Designing a minibinder against a Spirosoma response regulator

The target is a response regulator transcription factor from Spirosoma, possibly a single domain of it.

Target sequence: MATQILLIEDDVQMRENVAELLTLQGFQVETATNGREGISQALVHSPDLILCDIMMPEVSGYQVLEVVRSNRLISKVPFIFLTAKSDPTDLRRGMELGADDYLTKPFTLQNLLNTIESQLK

Starting binder: MTEEERKKVRELIEALEEYLKEVKDEESREIVRELIRFLRNIPDPGGFGENLEVFLQLMIQLQGQPDTPAKRRAIRLADELKKRARRRR

In silico complex, binder last:
């Protein structure tokens, strides 16, 4: 059975390109265009892993993580932040809130796969 | 590759060359040169096929570089090219 990934990313081209790249790697990918939709999709699909952009309008990746960690059905789902390069405050805050890892943009396919696979044990 | 796809490839290369004139950091410039090189060497029939993964990786890398009108045009053209190639099944 294919590993199910939820990708939460508000930029259309980044979302489509990352989702397609992961599909080519054999993953089943669901997408969400914003944080609110991401929370909804996480509850509906119970993904094996969540990739979530930090900086999104209205509902940030931090807020998504907080909701996910507070919901018993999905609180343990591996959660990886997608972040812009080199903001140490964002990284520390995300890890303190319970994120499992982060991936800085721009990333390579190898970095993406390594990060995902390290969390799917 | 159709004539329309060939035109899109030429337009995309043009947009990337325009972007190359605008960016100064070596990381961005190398990504753009690599993408232009890829586009100039796409095997004919089958379009992206086995090259789609490489194309997507390069596009994801490009999207992380400084945002300009030339970059946004290039990304739009690349998206259009990708969608045309997928309709050829």
């Amino acid at each position: 059975m294919a590993t199910q990934i939820l990708l939460i990313e508000d930029d259309v081209q980044m979302r489509e390109n990352v989702a397609e790249l992961l599909t080519l790697q054999g993953f089943q990918v669901e997408t969400a265009t914003n944080g609110r939709e991401g929370i909804s999709q996480a509850l509906v699909h119970s993904p094996d892993l969540i990739l979530c952009d930090i900086m999104m309008p209205e509902v940030s990746g931090y807020q998504v993580l907080e909701v996910v960690r507070s919901n018993r059905l999905i609180s343990k789902v591996p959660f990886i932040f997608l972040t812009a390069k080199s903001d140490p405050t964002d990284l520390r805050r995300g890890m303190e809130l319970g994120a499992d890892d982060y991936l800085t943009k721009p990333f390579t396919l190898q970095n993406l796969l390594n990060t995902i696979e390290s969390q799917l044990k | 590759m159709t004539e329309e796809e060939r035109k899109k490839v030429r337009e995309l290369i043009e947009a990337l060359e325009e972007y190359l004139k605008e960016v100064k950091d070596e990381e961005s410039r190398e990504i753009v040169r690599e993408l232009i090189r890829f586009l100039r060497n796409i095997p004919d029939p089958g379009g992206f096929g086995e090259n789609l993964e490489v194309f997507l990786q390069l596009m994801i890398q490009l999207q992380g570089q400084p945002d300009t009108p030339a970059k946004r045009r290039a990304i739009r053209l690349a998206d259009e090219l990708k969608k045309r190639a997928r309709r050829r099944r």

All structures here are computed rather than measured, so read every effect on binding as a prediction.

Trial 1 swaps L52F in binder helix 3 and K83I in helix 4, and is predicted to impair binding severely. In the starting design, L52 rests against target L24 and K83 forms a salt bridge with target E16. The variant has no reliable placement, so the bulkier ring and the lost charge both remain suspects.

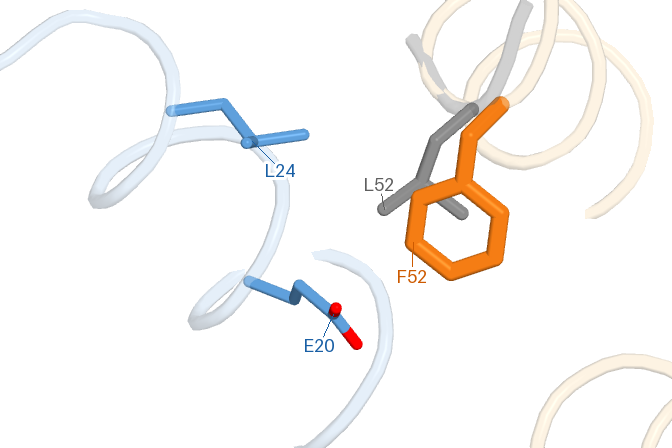
L52F near target E20 and L24, with the old side chain gray, the new one orange and target residues blue. Here and below, any dashes link polar atoms that lie close in one sampled model; the text follows the consensus of the predictions, so the two can differ.

Trial 2 tries E53L and Q63R, both in helix 3, and predicted affinity is lower. Position 53 trades a hydrogen bond to target Q25 and contact with L109 for packing against target L21. R63 forms a salt bridge with target D11 but gives up the glutamine's packing on Q13 and M14. The binder also shifts and loses contacts elsewhere, which may outweigh the new charge pair.

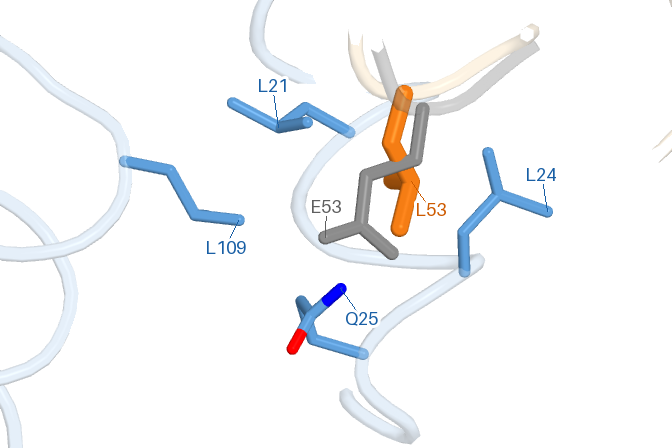
E53L beside target L21, L24, Q25 and L109.

Trial 3 combines L56D and Q63Y in helix 3 with K82Q in helix 4. The modelled interface deteriorates sharply, leaving no dependable pose. L56 had lain against target N17, E20 and L21, Q63 had hydrogen-bonded to target D11, and K82 had engaged target N17 and E20. An aspartate between a leucine and another acid is plausibly costly, but the swaps cannot be separated.

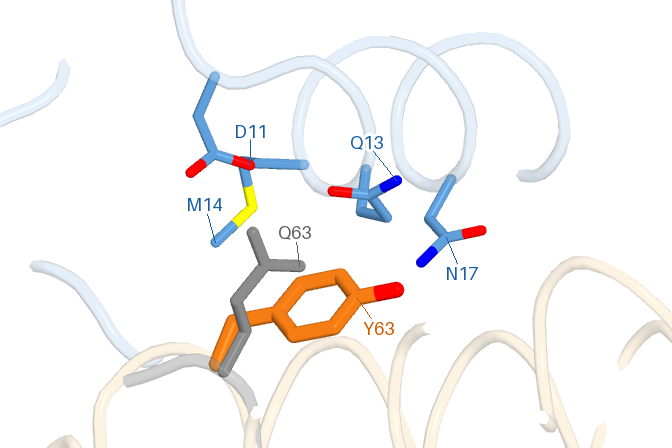
Q63Y laid onto the earlier pose, with target D11, Q13, M14 and N17.

Trial 4, with E4M in helix 1 and Q65M in a loop, is predicted to improve binding. Position 4 has no consistent target contact, and position 65 only grazes target P106 before and after. Binder E27 even loses its salt bridge to target K85, and Q63 its bond to target D11. The contacts do not explain the gain, but this variant becomes the incumbent, the design that the next swaps build on.

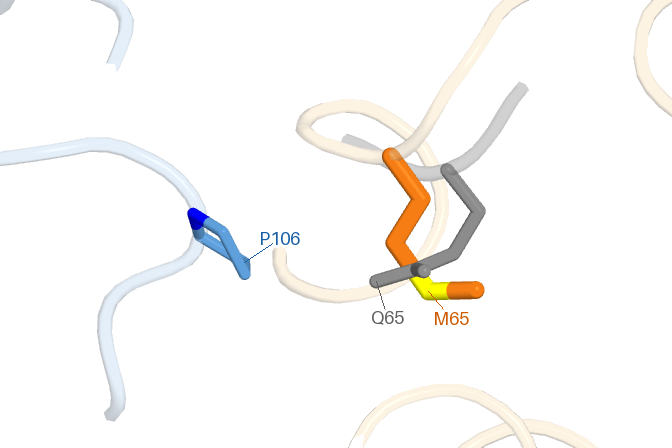
Q65M near target P106.

Trial 5 makes K82D and K83E in helix 4, and predicted affinity is much lower. K82 had bonded to target N17 and E20, while K83 only brushed target E16. No convincing pose emerges, probably because the new acids face the target's glutamates and repel them.

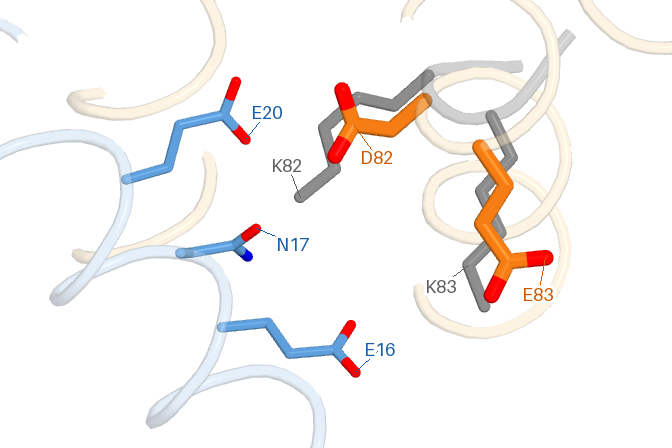
K82D and K83E with target E16, N17 and E20.

In trial 6, S28D in helix 2 and M59Q in helix 3 are predicted to improve binding. The serine had no lasting contact, whereas D28 forms a salt bridge with target K85, as binder D25 now does too. Q59 hydrogen-bonds to target N17, which the methionine hardly reached. Either polar pairing could offset the packing lost around target L21 and L109. Both swaps enter the incumbent.

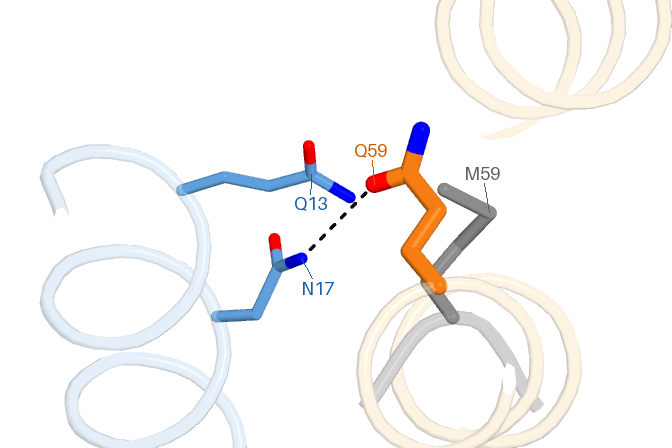
M59Q beside target Q13 and N17.

Trial 7 brings E27F to helix 2 and I60W to helix 3, and the modelled interface deteriorates badly. E27 had only skimmed target K85, but I60 nestled among target M14, N17, V18 and F107. The variant finds no credible pose. Tryptophan may be too large for that site, though E27F could contribute.

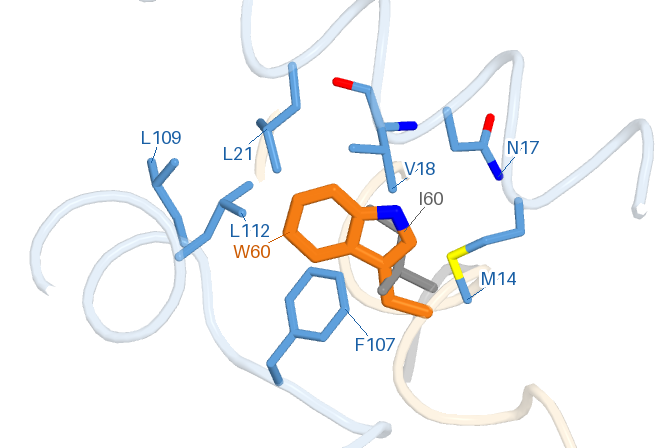
I60W laid onto the earlier pose, amid target M14, N17, V18, L21, F107, L109 and L112.

Trial 8 swaps E53A, Q57E and G64A along helix 3, and predicted affinity is higher. A53 gives up the glutamate's hydrogen bond to target Q25 and only lightly touches L21 and L24. E57 keeps the glutamine's hydrogen bond to the backbone of target L109 and adds packing against T108 and L109. A64 meets target K105 and P106, where glycine made no steady contact, and alanine also generally stabilizes helices. The credit cannot be divided, and all three are carried forward.

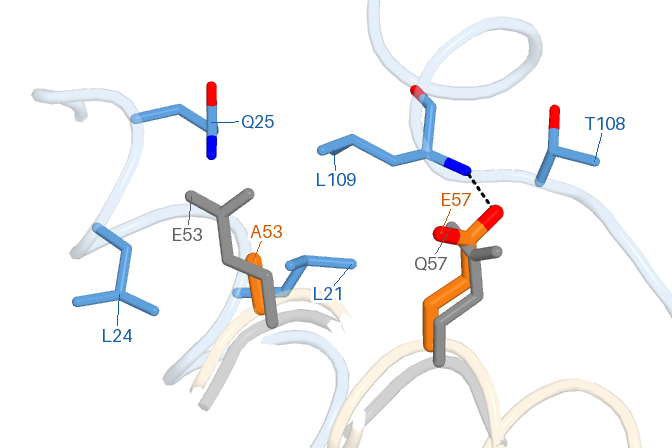
E53A and Q57E with target L21, L24, Q25, T108 and L109.

Trial 9 tests Q61F alone, in helix 3, and is predicted to impair binding. The glutamine lay against target P106, and the ring extends that contact to F107 and T108. Binder I31, however, loses its hold on target P106, perhaps crowded out. Touching more of the target need not mean fitting it better.

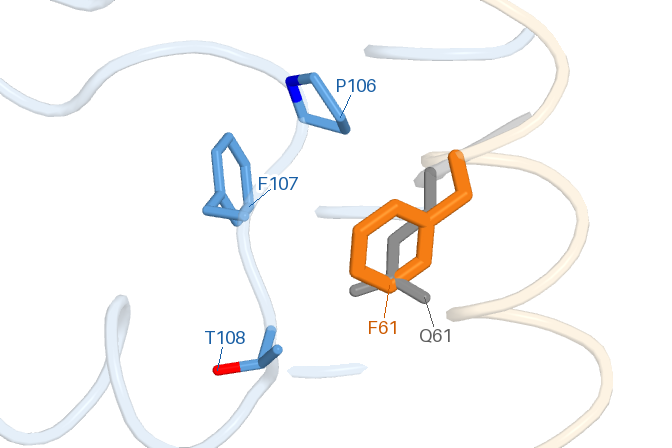
Q61F against target P106, F107 and T108.

With Q63L in helix 3, trial 10 is predicted to improve binding. The glutamine hydrogen-bonded to target D11 and the backbone of M14. Leucine drops those bonds and packs against target Q13 and M14, while binder Q59 settles against target N17. Nonpolar contact seems worth more here than hydrogen bonds that water could supply equally well. L63 joins the incumbent.

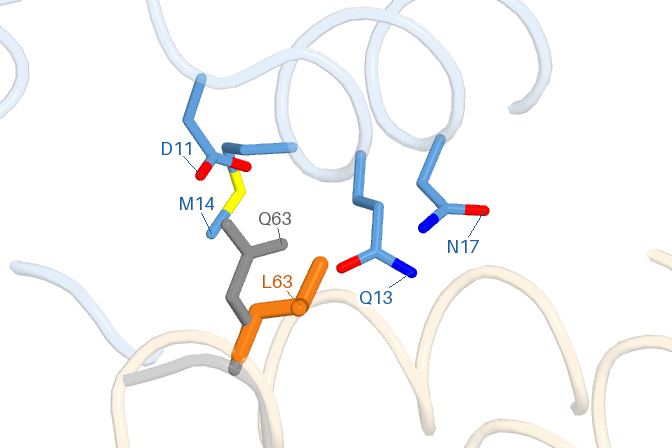
Q63L among target D11, Q13, M14 and N17.

Trial 11 pairs E57D with I60T in helix 3, and predicted affinity is essentially unchanged. D57 preserves the glutamate's contacts with target T108 and L109. T60 still touches target M14 and F107 and hydrogen-bonds to N17, but lacks the isoleucine's reach to V18 and L21. New packing from binder Q61 and M65 on the target loop at P106 to T108 may compensate. The incumbent stays.

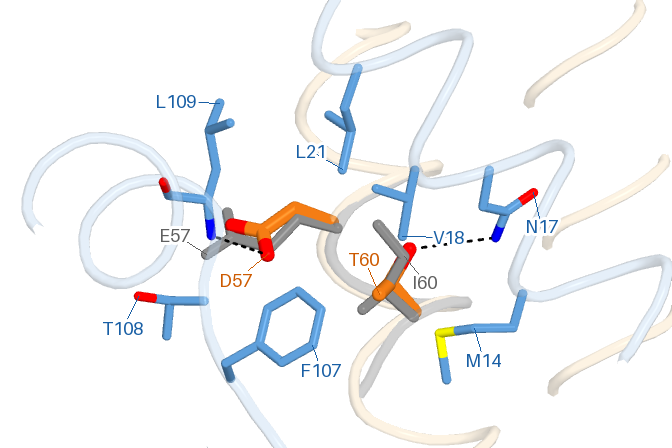
I60T and E57D with target M14, N17, V18, L21, F107, T108 and L109.

Trial 12 introduces L35M in helix 2 and Q59L in helix 3, and the modelled interface improves. Position 35 makes no steady target contact either way. L59 keeps the packing on target N17 without the hydrogen bond, and binder L56 gains contact with target L24. That hydrogen bond appears dispensable, though an indirect effect of M35 cannot be excluded. This is the new incumbent.

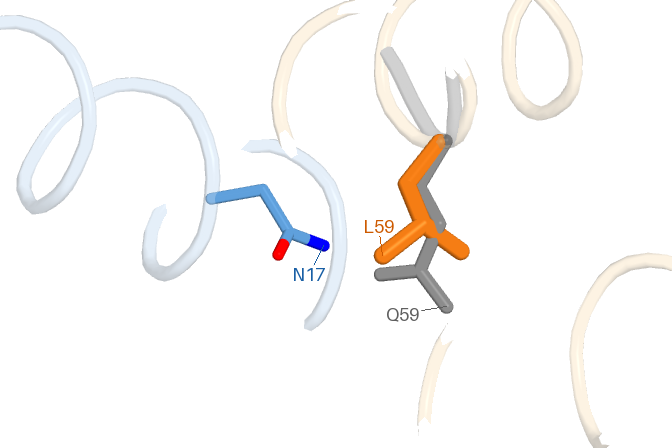
Q59L against target N17.

Trial 13, with L59I in helix 3 and K82L in helix 4, is predicted to impair binding. L59 had packed against target N17 and K82 had hydrogen-bonded to it, but both replacements barely reach it. Binder Q61 gains contacts with target F107, apparently too little to make up the difference.

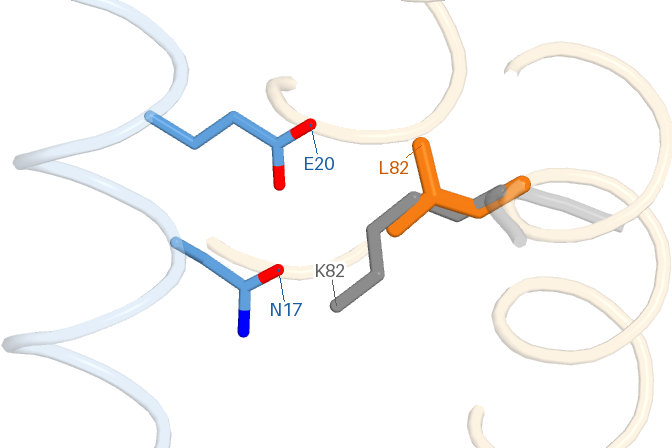
K82L near target N17 and E20.

Trial 14 swaps D28Y in helix 2, and predicted affinity holds about steady. The salt bridge to target K85 gives way to tyrosine packing against K85 and P106, suggesting that the two kinds of contact are of similar value here. The incumbent keeps D28.

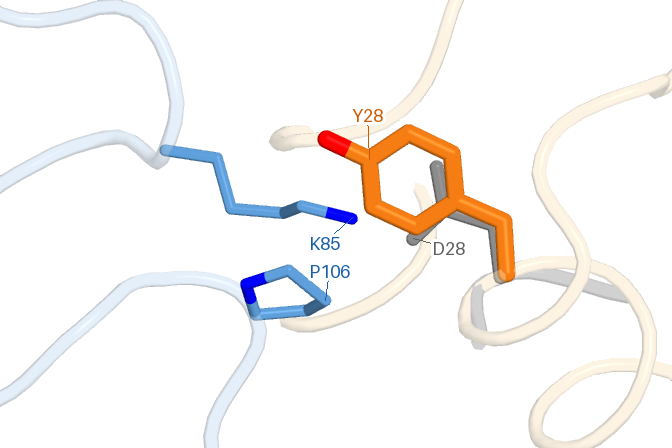
D28Y beside target K85 and P106.

For trial 15, D28N in helix 2 joins L59R and A64G in helix 3, and predicted affinity is lower. N28 loses the salt bridge to target K85, and G64 loses the alanine's packing on target K105 and P106. R59 adds hydrogen bonds to target Q13 and N17, but binder K82 loses its bond to N17 and I60 its contact with target M14. The arginine may displace useful contacts, though any of the swaps could be responsible.

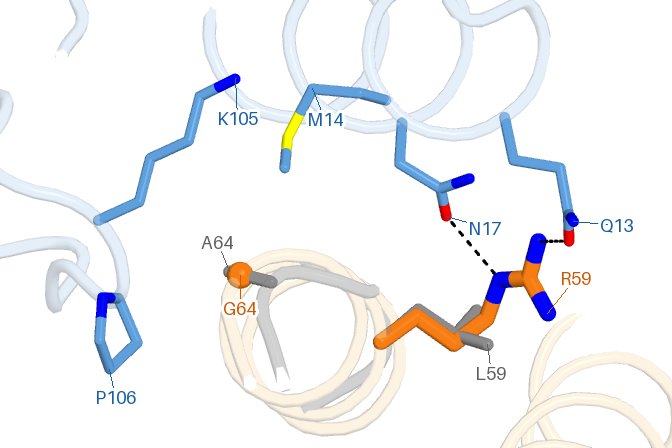
A64G and L59R with target Q13, M14, N17, K105 and P106.

Trial 16 makes D28E in helix 2 and E57Q in helix 3, and is predicted to impair binding greatly. E28 keeps its charge but loses steady contact with target K85. Q57 retains the packing on target T108 and the bond to the L109 backbone, which a neutral amide may accept less strongly than an acid. Binder L56 and I60 also lose contact with target L24 and M14, respectively. Even conservative swaps can add up to a large predicted loss.

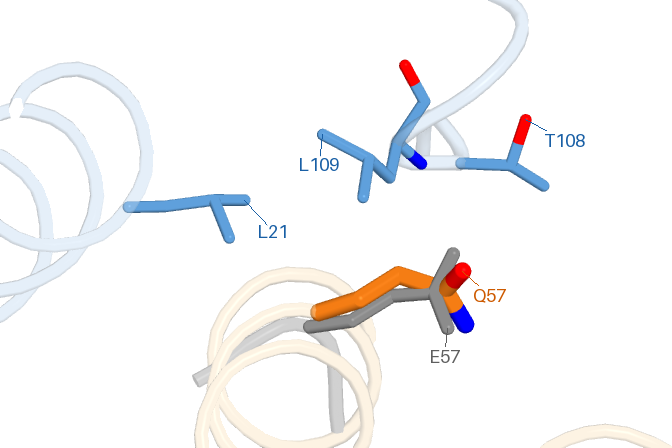
E57Q near target L21, T108 and L109.

Trial 17 combines I60T in helix 3 with I75L in helix 4, and predicted affinity is far lower. T60 touches target M14 and F107 but loses N17, V18 and L21, while position 75 only grazes target Q13 with either residue. Binder I31 and L56 lose packing too. Threonine was tolerated alongside D57, where it hydrogen-bonded to target N17, so its cost may depend on context, or I75L may share the blame.

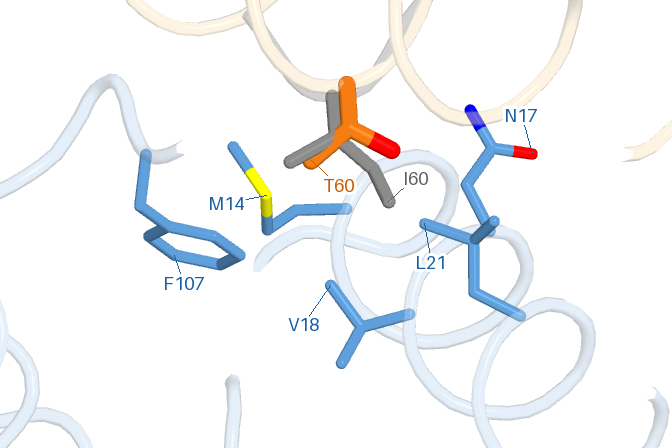
I60T amid target M14, N17, V18, L21 and F107.

Trial 18 tests K82N alone, in helix 4, and the modelled interface deteriorates steeply. The lysine's hydrogen bond to target N17 fades to a faint touch, and binder L56 slips off target L24, although R86 and R89 gain packing. This isolated swap suggests that lysine's reach, its positive charge near target E20, or both are important.

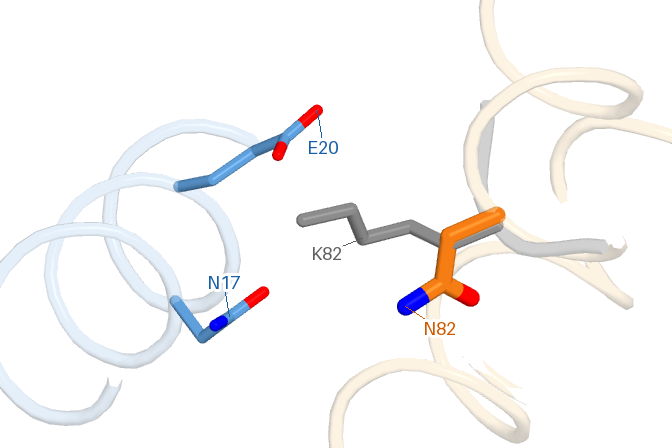
K82N near target N17 and E20.

Trial 19 swaps L52Y, A53V and L59H in helix 3, and is predicted to impair binding. Y52 keeps contact with target L24 and adds a hydrogen bond to E20, while V53, like the alanine, only skims the surface. H59 replaces packing on target N17 with a hydrogen bond, and binder L56 loses target L24. The added polar bonds seem not to repay the lost packing.

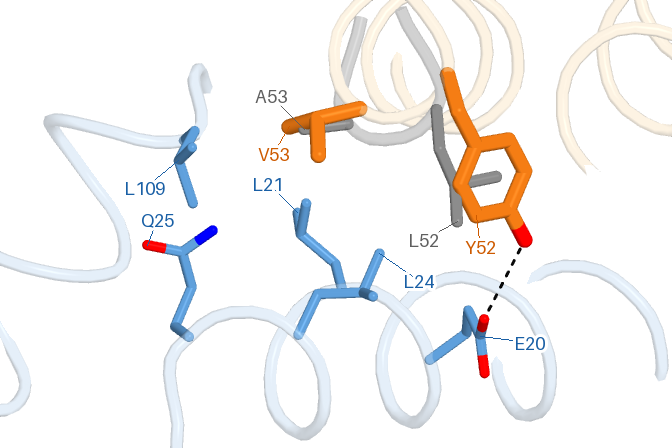
L52Y and A53V with target E20, L21, L24, Q25 and L109.

The best design is the incumbent from trial 12, carrying E4M, S28D, L35M, E53A, Q57E, M59L, Q63L, G64A and Q65M. Its modelled interface is confident, and its predicted affinity is far higher than that of the starting design.

Final binder: MTEMERKKVRELIEALEEYLKEVKDEEDREIVREMIRFLRNIPDPGGFGENLAVFLELLIQLLAMPDTPAKRRAIRLADELKKRARRRR

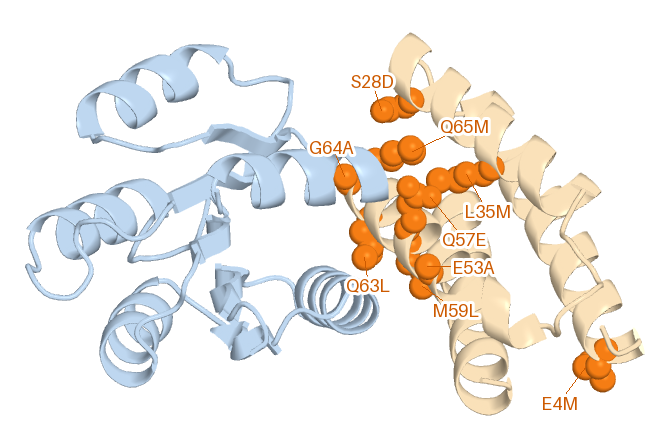
The final complex, with the target pale blue, the binder pale orange and side chains that differ from the start as orange spheres.

Against this target, the predictions favor a medium-sized nonpolar face on binder helix 3. I60 sits among target M14, V18, L21 and F107, flanked by leucines at 52, 56, 59 and 63 along the target helix from Q13 to L24. Alanine suits binder positions 53 and 64, and an acid at 57 suits the backbone of target L109, though these preferences come from combined swaps. Binder I31, Q61 and A64 cover target P106.

Around that core, the predictions favor complementary charge: binder D25, E27 and D28 toward target K85, with tyrosine an alternative at 28, and binder K82 and R86 toward target N17 and E20. They disfavor replacing K82, putting phenylalanine at 61, and trading close packing for extra hydrogen bonds. Large aromatics at 52, 60 or 63 and acids facing target E16 and E20 also look best avoided, although each was tried only alongside other swaps.